# Design review: a nanobody against a Pontibacter DUF4430 protein

The target is a DUF4430 domain-containing protein from Pontibacter, and the sequence used may be a single domain of it. The site is mostly a surface of beta strands with adjoining loops, mixing aromatic and aliphatic side chains with polar and charged ones.

Target sequence: MNKSKSIILALTLAVTALFSFKQYEQAASKETMTVIVSNRGGNMLVNISIAGDSSSFIQKRVKAENEHDYSGALQIIKAHQDKGWQIKNSSYTTSIEPDSDQDYYLYFLLEK

Starting nanobody, 122 residues: QVQLQESGGGLVQAGGSLRLSCAVSGSVSRIILMGWYRQAPGKQREFVASIFFDGGQLYRDSVKGRFTISRDNAKNTVYLQMNSLKPEDTAVYYCNALIRLSKSSDEEYKYWGQGTQVTVSS

Predicted complex (target, then binder):
Amino acid sequence: MNKSKSIILALTLAVTALFSFKQYEQAASKETMTVIVSNRGGNMLVNISIAGDSSSFIQKRVKAENEHDYSGALQIIKAHQDKGWQIKNSSYTTSIEPDSDQDYYLYFLLEK
Amino acid sequence: QVQLQESGGGLVQAGGSLRLSCAVSGSVSRIILMGWYRQAPGKQREFVASIFFDGGQLYRDSVKGRFTISRDNAKNTVYLQMNSLKPEDTAVYYCNALIRLSKSSDEEYKYWGQGTQVTVSS
């Protein structure tokens, strides 16, 4: 085995060990957050709750340039990801009512 | 005035089943999301399951495959079918909902029920 192959093998084993240790730490520190983005014609509300804190419910209004501009809402989610929250699951739905409101809802389940 | 009322809790042996119900009373425009949370003595409240008005569902991993959430939009009621119950499922189970009260407003409100006790004996 030449020096290059030995070095690559050693780096691979080290990265694998570090990755396994990181996954163990994440599994040991679990808390759940729900984020619901309600979009009514570009009028966006971000509803945030942490399951373990009954007083944690926060609703934020987000300015959007149009009904397709989710950038402000996604920045709120990104800020939580930067603090260690990970998106575990997501879903979306829409309400289609004749002659009136078309509402869009995004649901994110985050864990930390 | 909107109210959430849970029912269906009780005492059951491990491996058994219970079905929880939560009915929403009062005038509402849309019940966006309904869900179940639980709190065991001395522990923080934790998420169990949720369901959108169109049927989209999310579950806590530890209950996946054992619990099923469903909803009857005509009755404004959500159900939690709990099978293969374990002692660690013992808790007060709370219903909650995110609700829009009026079509003329974009305001949304979170409501909680009073809770129903589930006790699973070994």

Numbering runs sequentially along each chain and follows no antibody scheme. All structures here are predicted, and the binding outcomes are computed from them rather than measured. Each variant is built on and compared with the baseline, the best design up to that point. Mutations are always in the binder.

## 1. R30->G

As a result of R30->G, predicted affinity decreases. In CDR1, the arginine hydrogen-bonds to target S95 and Y105, lies against that tyrosine, and forms salt bridges with target E97 and D103. Glycine only grazes E97. Removing the side chain altogether probably costs binding through lost contacts or a looser loop. R30 stays.

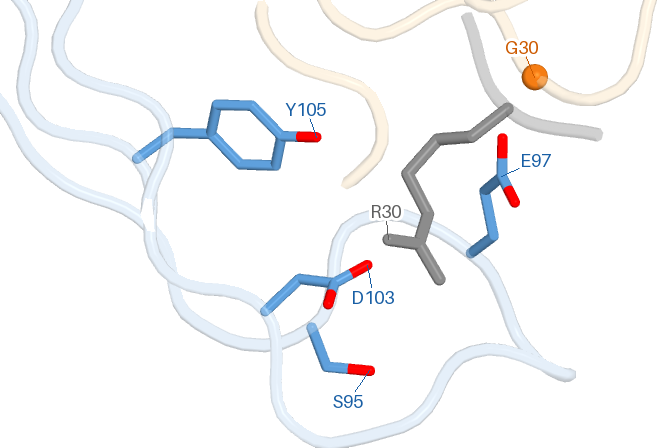
R30->G near target S95, E97, D103 and Y105, with the old side chain gray, the new one orange and target residues blue. These views use one predicted model apiece and draw its polar contacts as dashes; some don't hold up in repeat predictions, and the text doesn't count them.

## 2. G56->N

According to the prediction, the G56->N variant binds better than the baseline. This CDR2 glycine has no lasting contact with the target, whereas asparagine hydrogen-bonds to target S91. Pairing an amide with that hydroxyl plausibly explains the gain. N56 is carried forward.

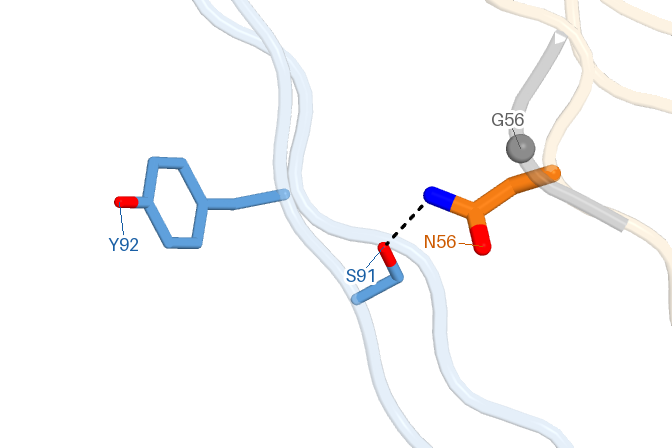
G56->N beside target S91 and Y92.

## 3. S105->D

For S105->D, the predicted outcome is essentially no change in affinity. This CDR3 position hydrogen-bonds to target R40 through its backbone, before and after. The new carboxylate finds no salt bridge, which may be why it adds nothing. Serine stays.

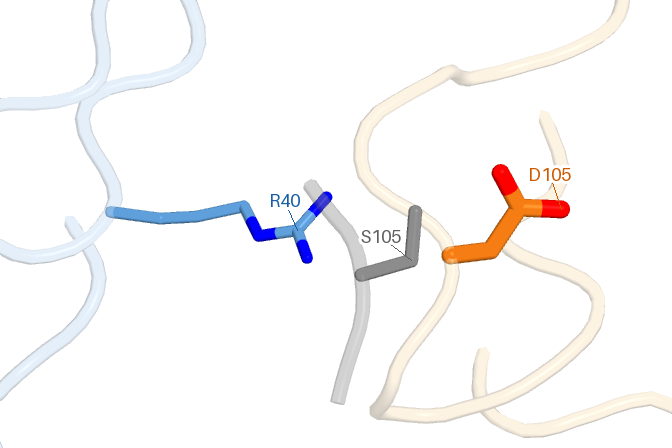
S105->D beside target R40.

## 4. I32->L/Y59->E/D106->S

With I32->L/Y59->E/D106->S, predicted affinity falls sharply. CDR1 position 32 still rests against target Y105, and CDR2 position 59 still only brushes target L109. In CDR3, S106 replaces a salt bridge to target R61 with hydrogen bonds, while binder R30 loses its bond to target Y105. These modest shifts do not explain so large a drop, and no single mutation can be blamed. None is kept.

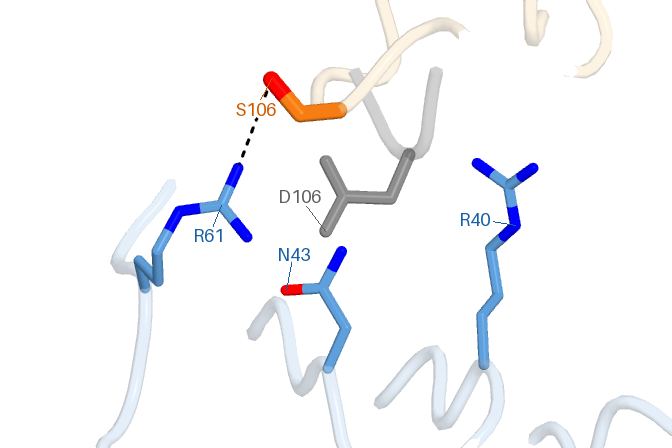
D106->S with target R40, N43 and R61.

## 5. R30->Y/S105->G/K110->N

The R30->Y/S105->G/K110->N variant is predicted to bind worse than the baseline. Tyrosine lies against target S95, E97 and Y105 but makes none of the arginine's hydrogen bonds or salt bridges. G105 keeps the backbone bond to target R40. In CDR3, N110 stays against target F57 but loses the hydrogen bond to target S49. The lost polar contacts may contribute, though their effects cannot be separated. The baseline stands.

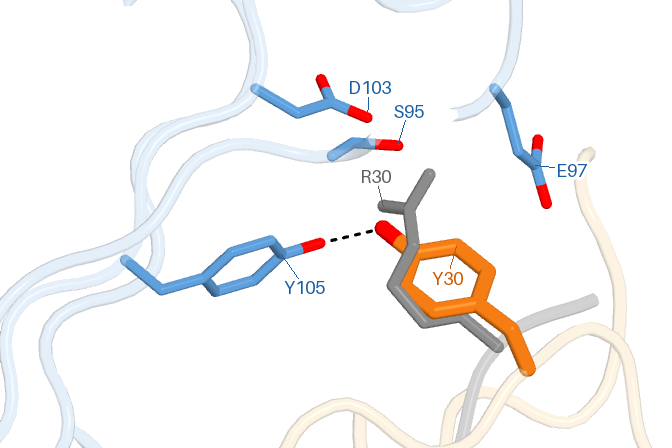
R30->Y among target S95, E97, D103 and Y105.

## 6. D106->E

For D106->E, the prediction is a loss of affinity. Both acids form a salt bridge with target R61, so the local contacts offer no explanation. The longer side chain may shift the fit, since framework F47 loses contact with target T32. D106 is retained in this round.

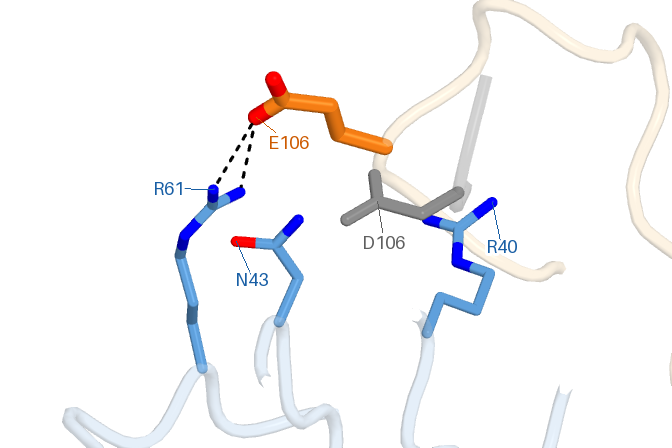
D106->E with target R40, N43 and R61.

## 7. L58->N/D106->E/E107->N

As a result of L58->N/D106->E/E107->N, predicted affinity increases. In CDR2, N58 remains against target Y107 and L109 and adds hydrogen bonds to target N89 and Y107, which leucine's side chain cannot make. E106 trades the salt bridge with target R61 for a backbone hydrogen bond. Its CDR3 neighbour at 107, previously unengaged, now also hydrogen-bonds to R61.

Because D106->E alone is unfavorable, the gain probably comes from one or both asparagines, or from the combination. All three mutations enter the baseline.

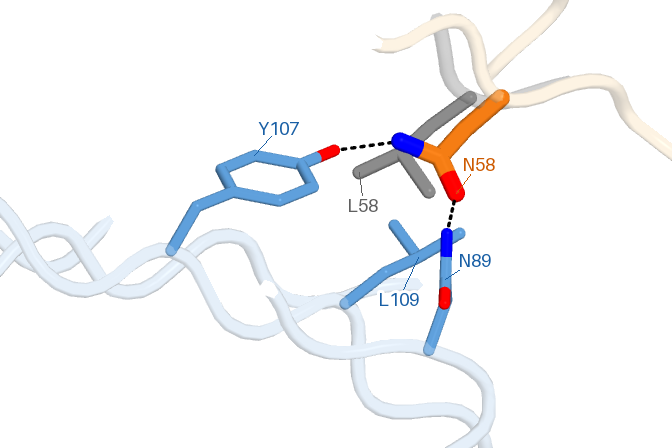
L58->N beside target N89, Y107 and L109.

## 8. F52->L

According to the prediction, F52->L binds better than the baseline. The CDR2 phenylalanine touches target T93, Y105 and Y107, while leucine keeps only Y107. Binder N56 regains the bond to target S91 that it lost in the previous variant, although N58 loses its bond to target Y107. The smaller side chain may let the loop settle more comfortably. L52 is carried forward.

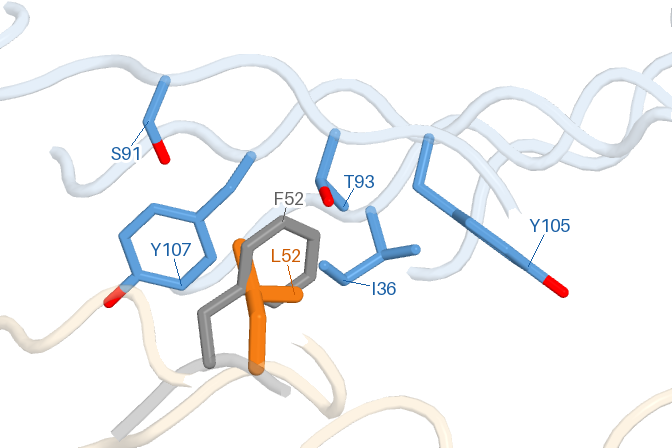
F52->L among target I36, S91, T93, Y105 and Y107.

## 9. L52->F/R100->F/S105->T

For L52->F/R100->F/S105->T, the predicted outcome is a large loss of affinity. F52 again touches more of the target, and binder N56 again loses target S91. In CDR3, F100 removes the like-charge clash with target R40 but gives up a salt bridge to target D103. Binder positions 103 and 105 both lose their backbone bonds to R40.

The previous variant already argues against F52, and the loosened CDR3 probably adds to the cost. The baseline is unchanged.

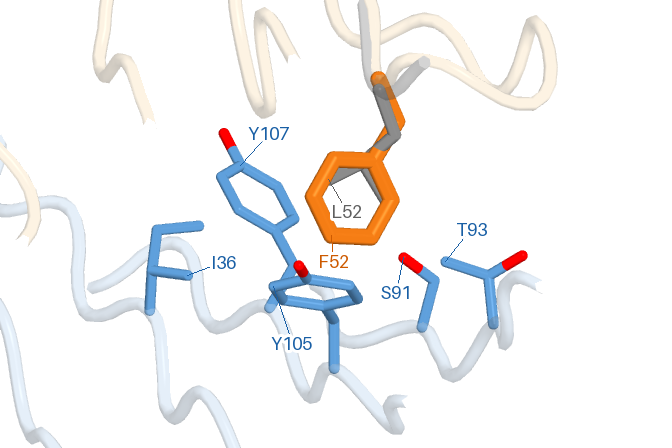
L52->F among target I36, S91, T93, Y105 and Y107.

## 10. N56->M/N58->M/E108->D

With N56->M/N58->M/E108->D, predicted affinity decreases. The methionines cover the same area as the asparagines and more, but without the hydrogen bonds to target S91 and N89. In CDR3, D108 keeps the bonds to target S38, N47 and Q59, yet the shorter acid no longer touches target L45. Either kind of loss could matter, and all three mutations are dropped.

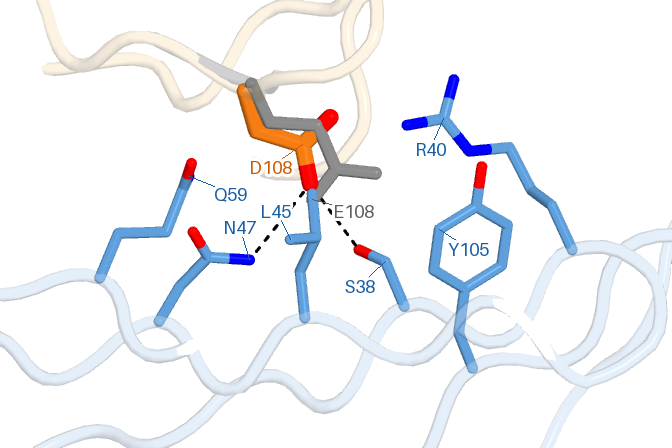
E108->D with target S38, R40, L45, N47, Q59 and Y105.

## 11. F53->I

The F53->I variant is predicted to bind about as well as the baseline. This CDR2 ring spreads over target T93, T94, S95 and Y105, whereas isoleucine reaches only Y105. The ring's wider coverage apparently contributes little. F53 stays.

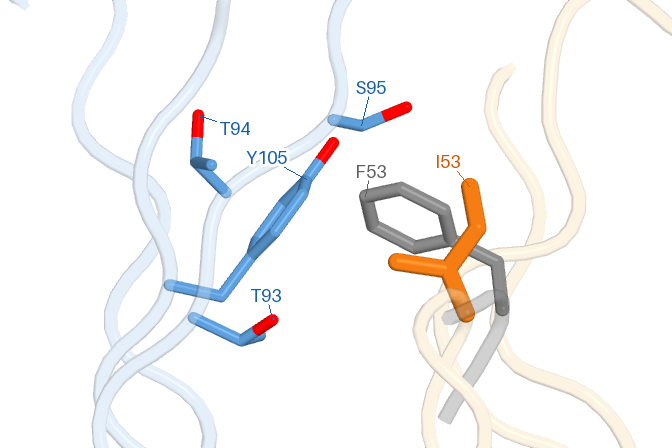
F53->I near target T93, T94, S95 and Y105.

## 12. R30->K/D54->G/K110->L

For R30->K/D54->G/K110->L, the prediction is a gain of affinity. K30 keeps the hydrogen bond to target S95 and moves the salt bridge from target D103 to E97. It still leans on target Y105, without hydrogen-bonding to it. In CDR2, G54 gives up a hydrogen bond to target T93, and nearby N56 switches its bond from target S91 to the Y92 backbone. L110 loses target S49 but stays against F57.

A nonpolar partner for that ring, or a more pliable CDR2 turn, could explain the gain, but neither is isolated. All three mutations are carried forward.

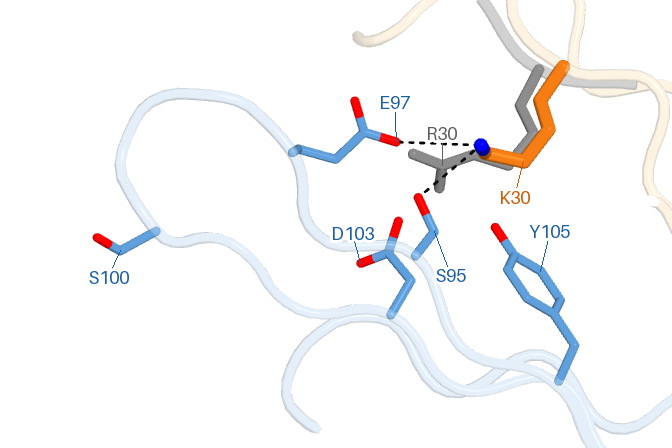
R30->K with target S95, E97, S100, D103 and Y105.

## 13. F53->M

With F53->M, predicted affinity holds. Methionine keeps contact with target T93 and Y105 and loses S95. As with isoleucine, a nonaromatic hydrophobic side chain appears sufficient. The baseline keeps F53.

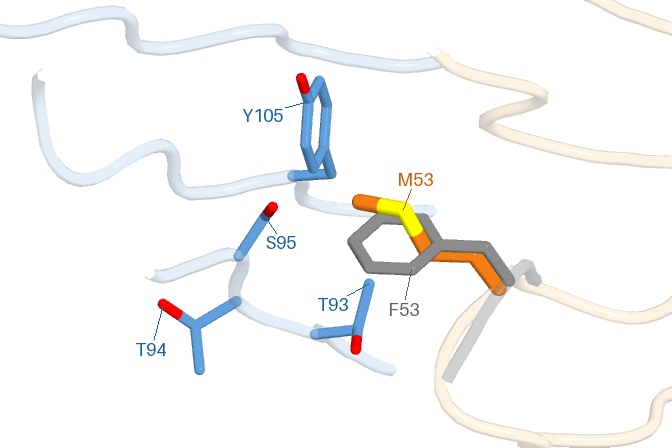
F53->M near target T93, T94, S95 and Y105.

## 14. K30->T

According to the prediction, K30->T binds much like the baseline. Threonine loses the hydrogen bond to target S95 and the salt bridge to E97, and only skims target Y105. Meanwhile, binder L52 reaches target Y92 and the G54 backbone bonds to target T93, which may compensate. A positive charge at 30 thus looks dispensable in this background. K30 remains.

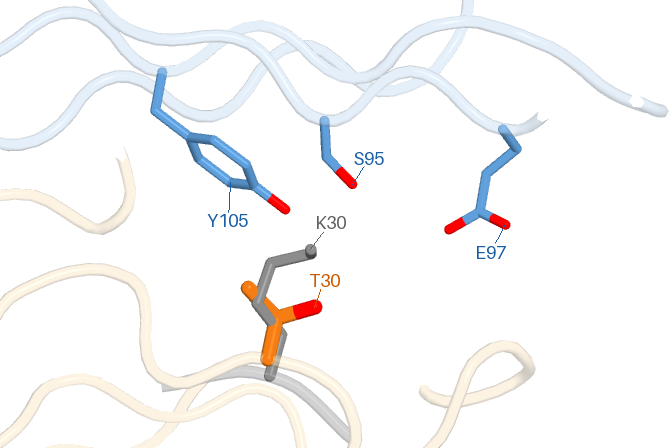
K30->T near target S95, E97 and Y105.

## 15. L33->N

For L33->N, the predicted outcome is little change in affinity. Both side chains at this CDR1 position sit against target I36 and Y107. Their similar size may matter more than their polarity. L33 stays.

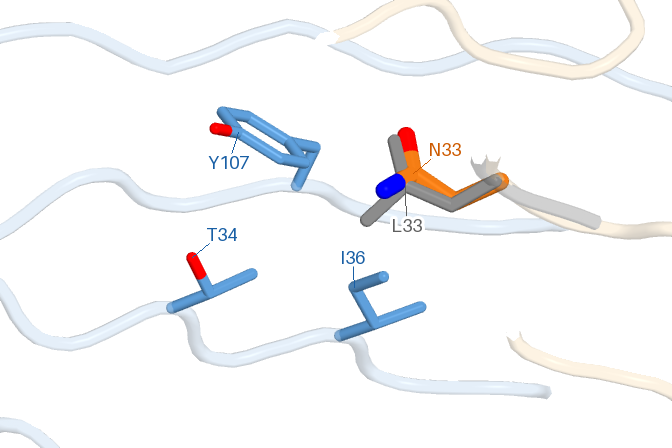
L33->N beside target T34, I36 and Y107.

## 16. I32->T/S50->R/F53->P

As a result of I32->T/S50->R/F53->P, predicted affinity decreases. T32 keeps target Y105 and adds I36. In CDR2, R50 retains the hydrogen bond to target Y107 and adds one to T34. P53 keeps target Y105, loses S95 and makes a backbone bond to T93.

However, binder N56 loses target S91 and Y92, and K30 leaves target Y105 and approaches the like-charged R40. The bulky arginine or the rigid proline may be displacing the loops. None of these mutations is kept.

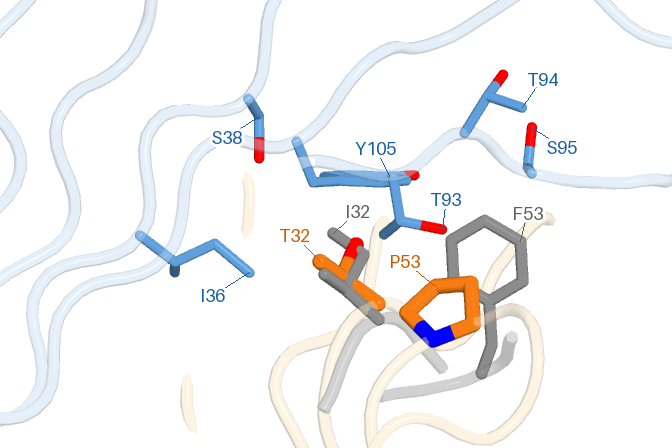
F53->P and I32->T with target I36, S38, T93, T94, S95 and Y105.

## The resulting design

The best design is variant 12, carrying R30->K/F52->L/D54->G/G56->N/L58->N/D106->E/E107->N/K110->L. It is predicted to bind far better than the starting nanobody, and its interface is modelled with confidence.

Final sequence: QVQLQESGGGLVQAGGSLRLSCAVSGSVSKIILMGWYRQAPGKQREFVASILFGGNQNYRDSVKGRFTISRDNAKNTVYLQMNSLKPEDTAVYYCNALIRLSKSSENEYLYWGQGTQVTVSS

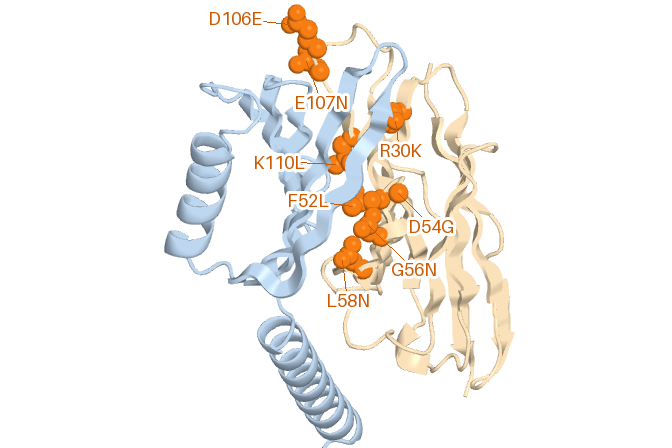
The whole final complex, with the target pale blue, the binder pale orange and side chains that differ from the start as orange spheres.

## What the predictions favor

The predictions favor moderate-sized hydrophobic side chains over target I36, Y105 and Y107, supplied by binder I32, L33 and L52. Leucine beats phenylalanine at 52, while 53 accepts isoleucine or methionine and 33 accepts asparagine. Alongside this patch, target N89, S91 and Y92 appear to suit amides, with the firmest evidence at binder 56 and support from combined mutations at 58.

In CDR3, the favored designs keep backbone bonds from positions 103 and 105 to target R40, and from 106 to target R61. They also retain R100 near target E97 and D103, and E108 against target S38, L45, N47 and Q59. Leucine at 110 covers target F57, though its benefit is not isolated. At 30, lysine and threonine serve about equally.

The predictions argue against glycine at 30, phenylalanine at 52 and D106->E on its own. Combinations that loosen CDR3 from target R40 or remove the hydrogen bonds of binder N56 and N58 also fare poorly, even when they add contacts elsewhere.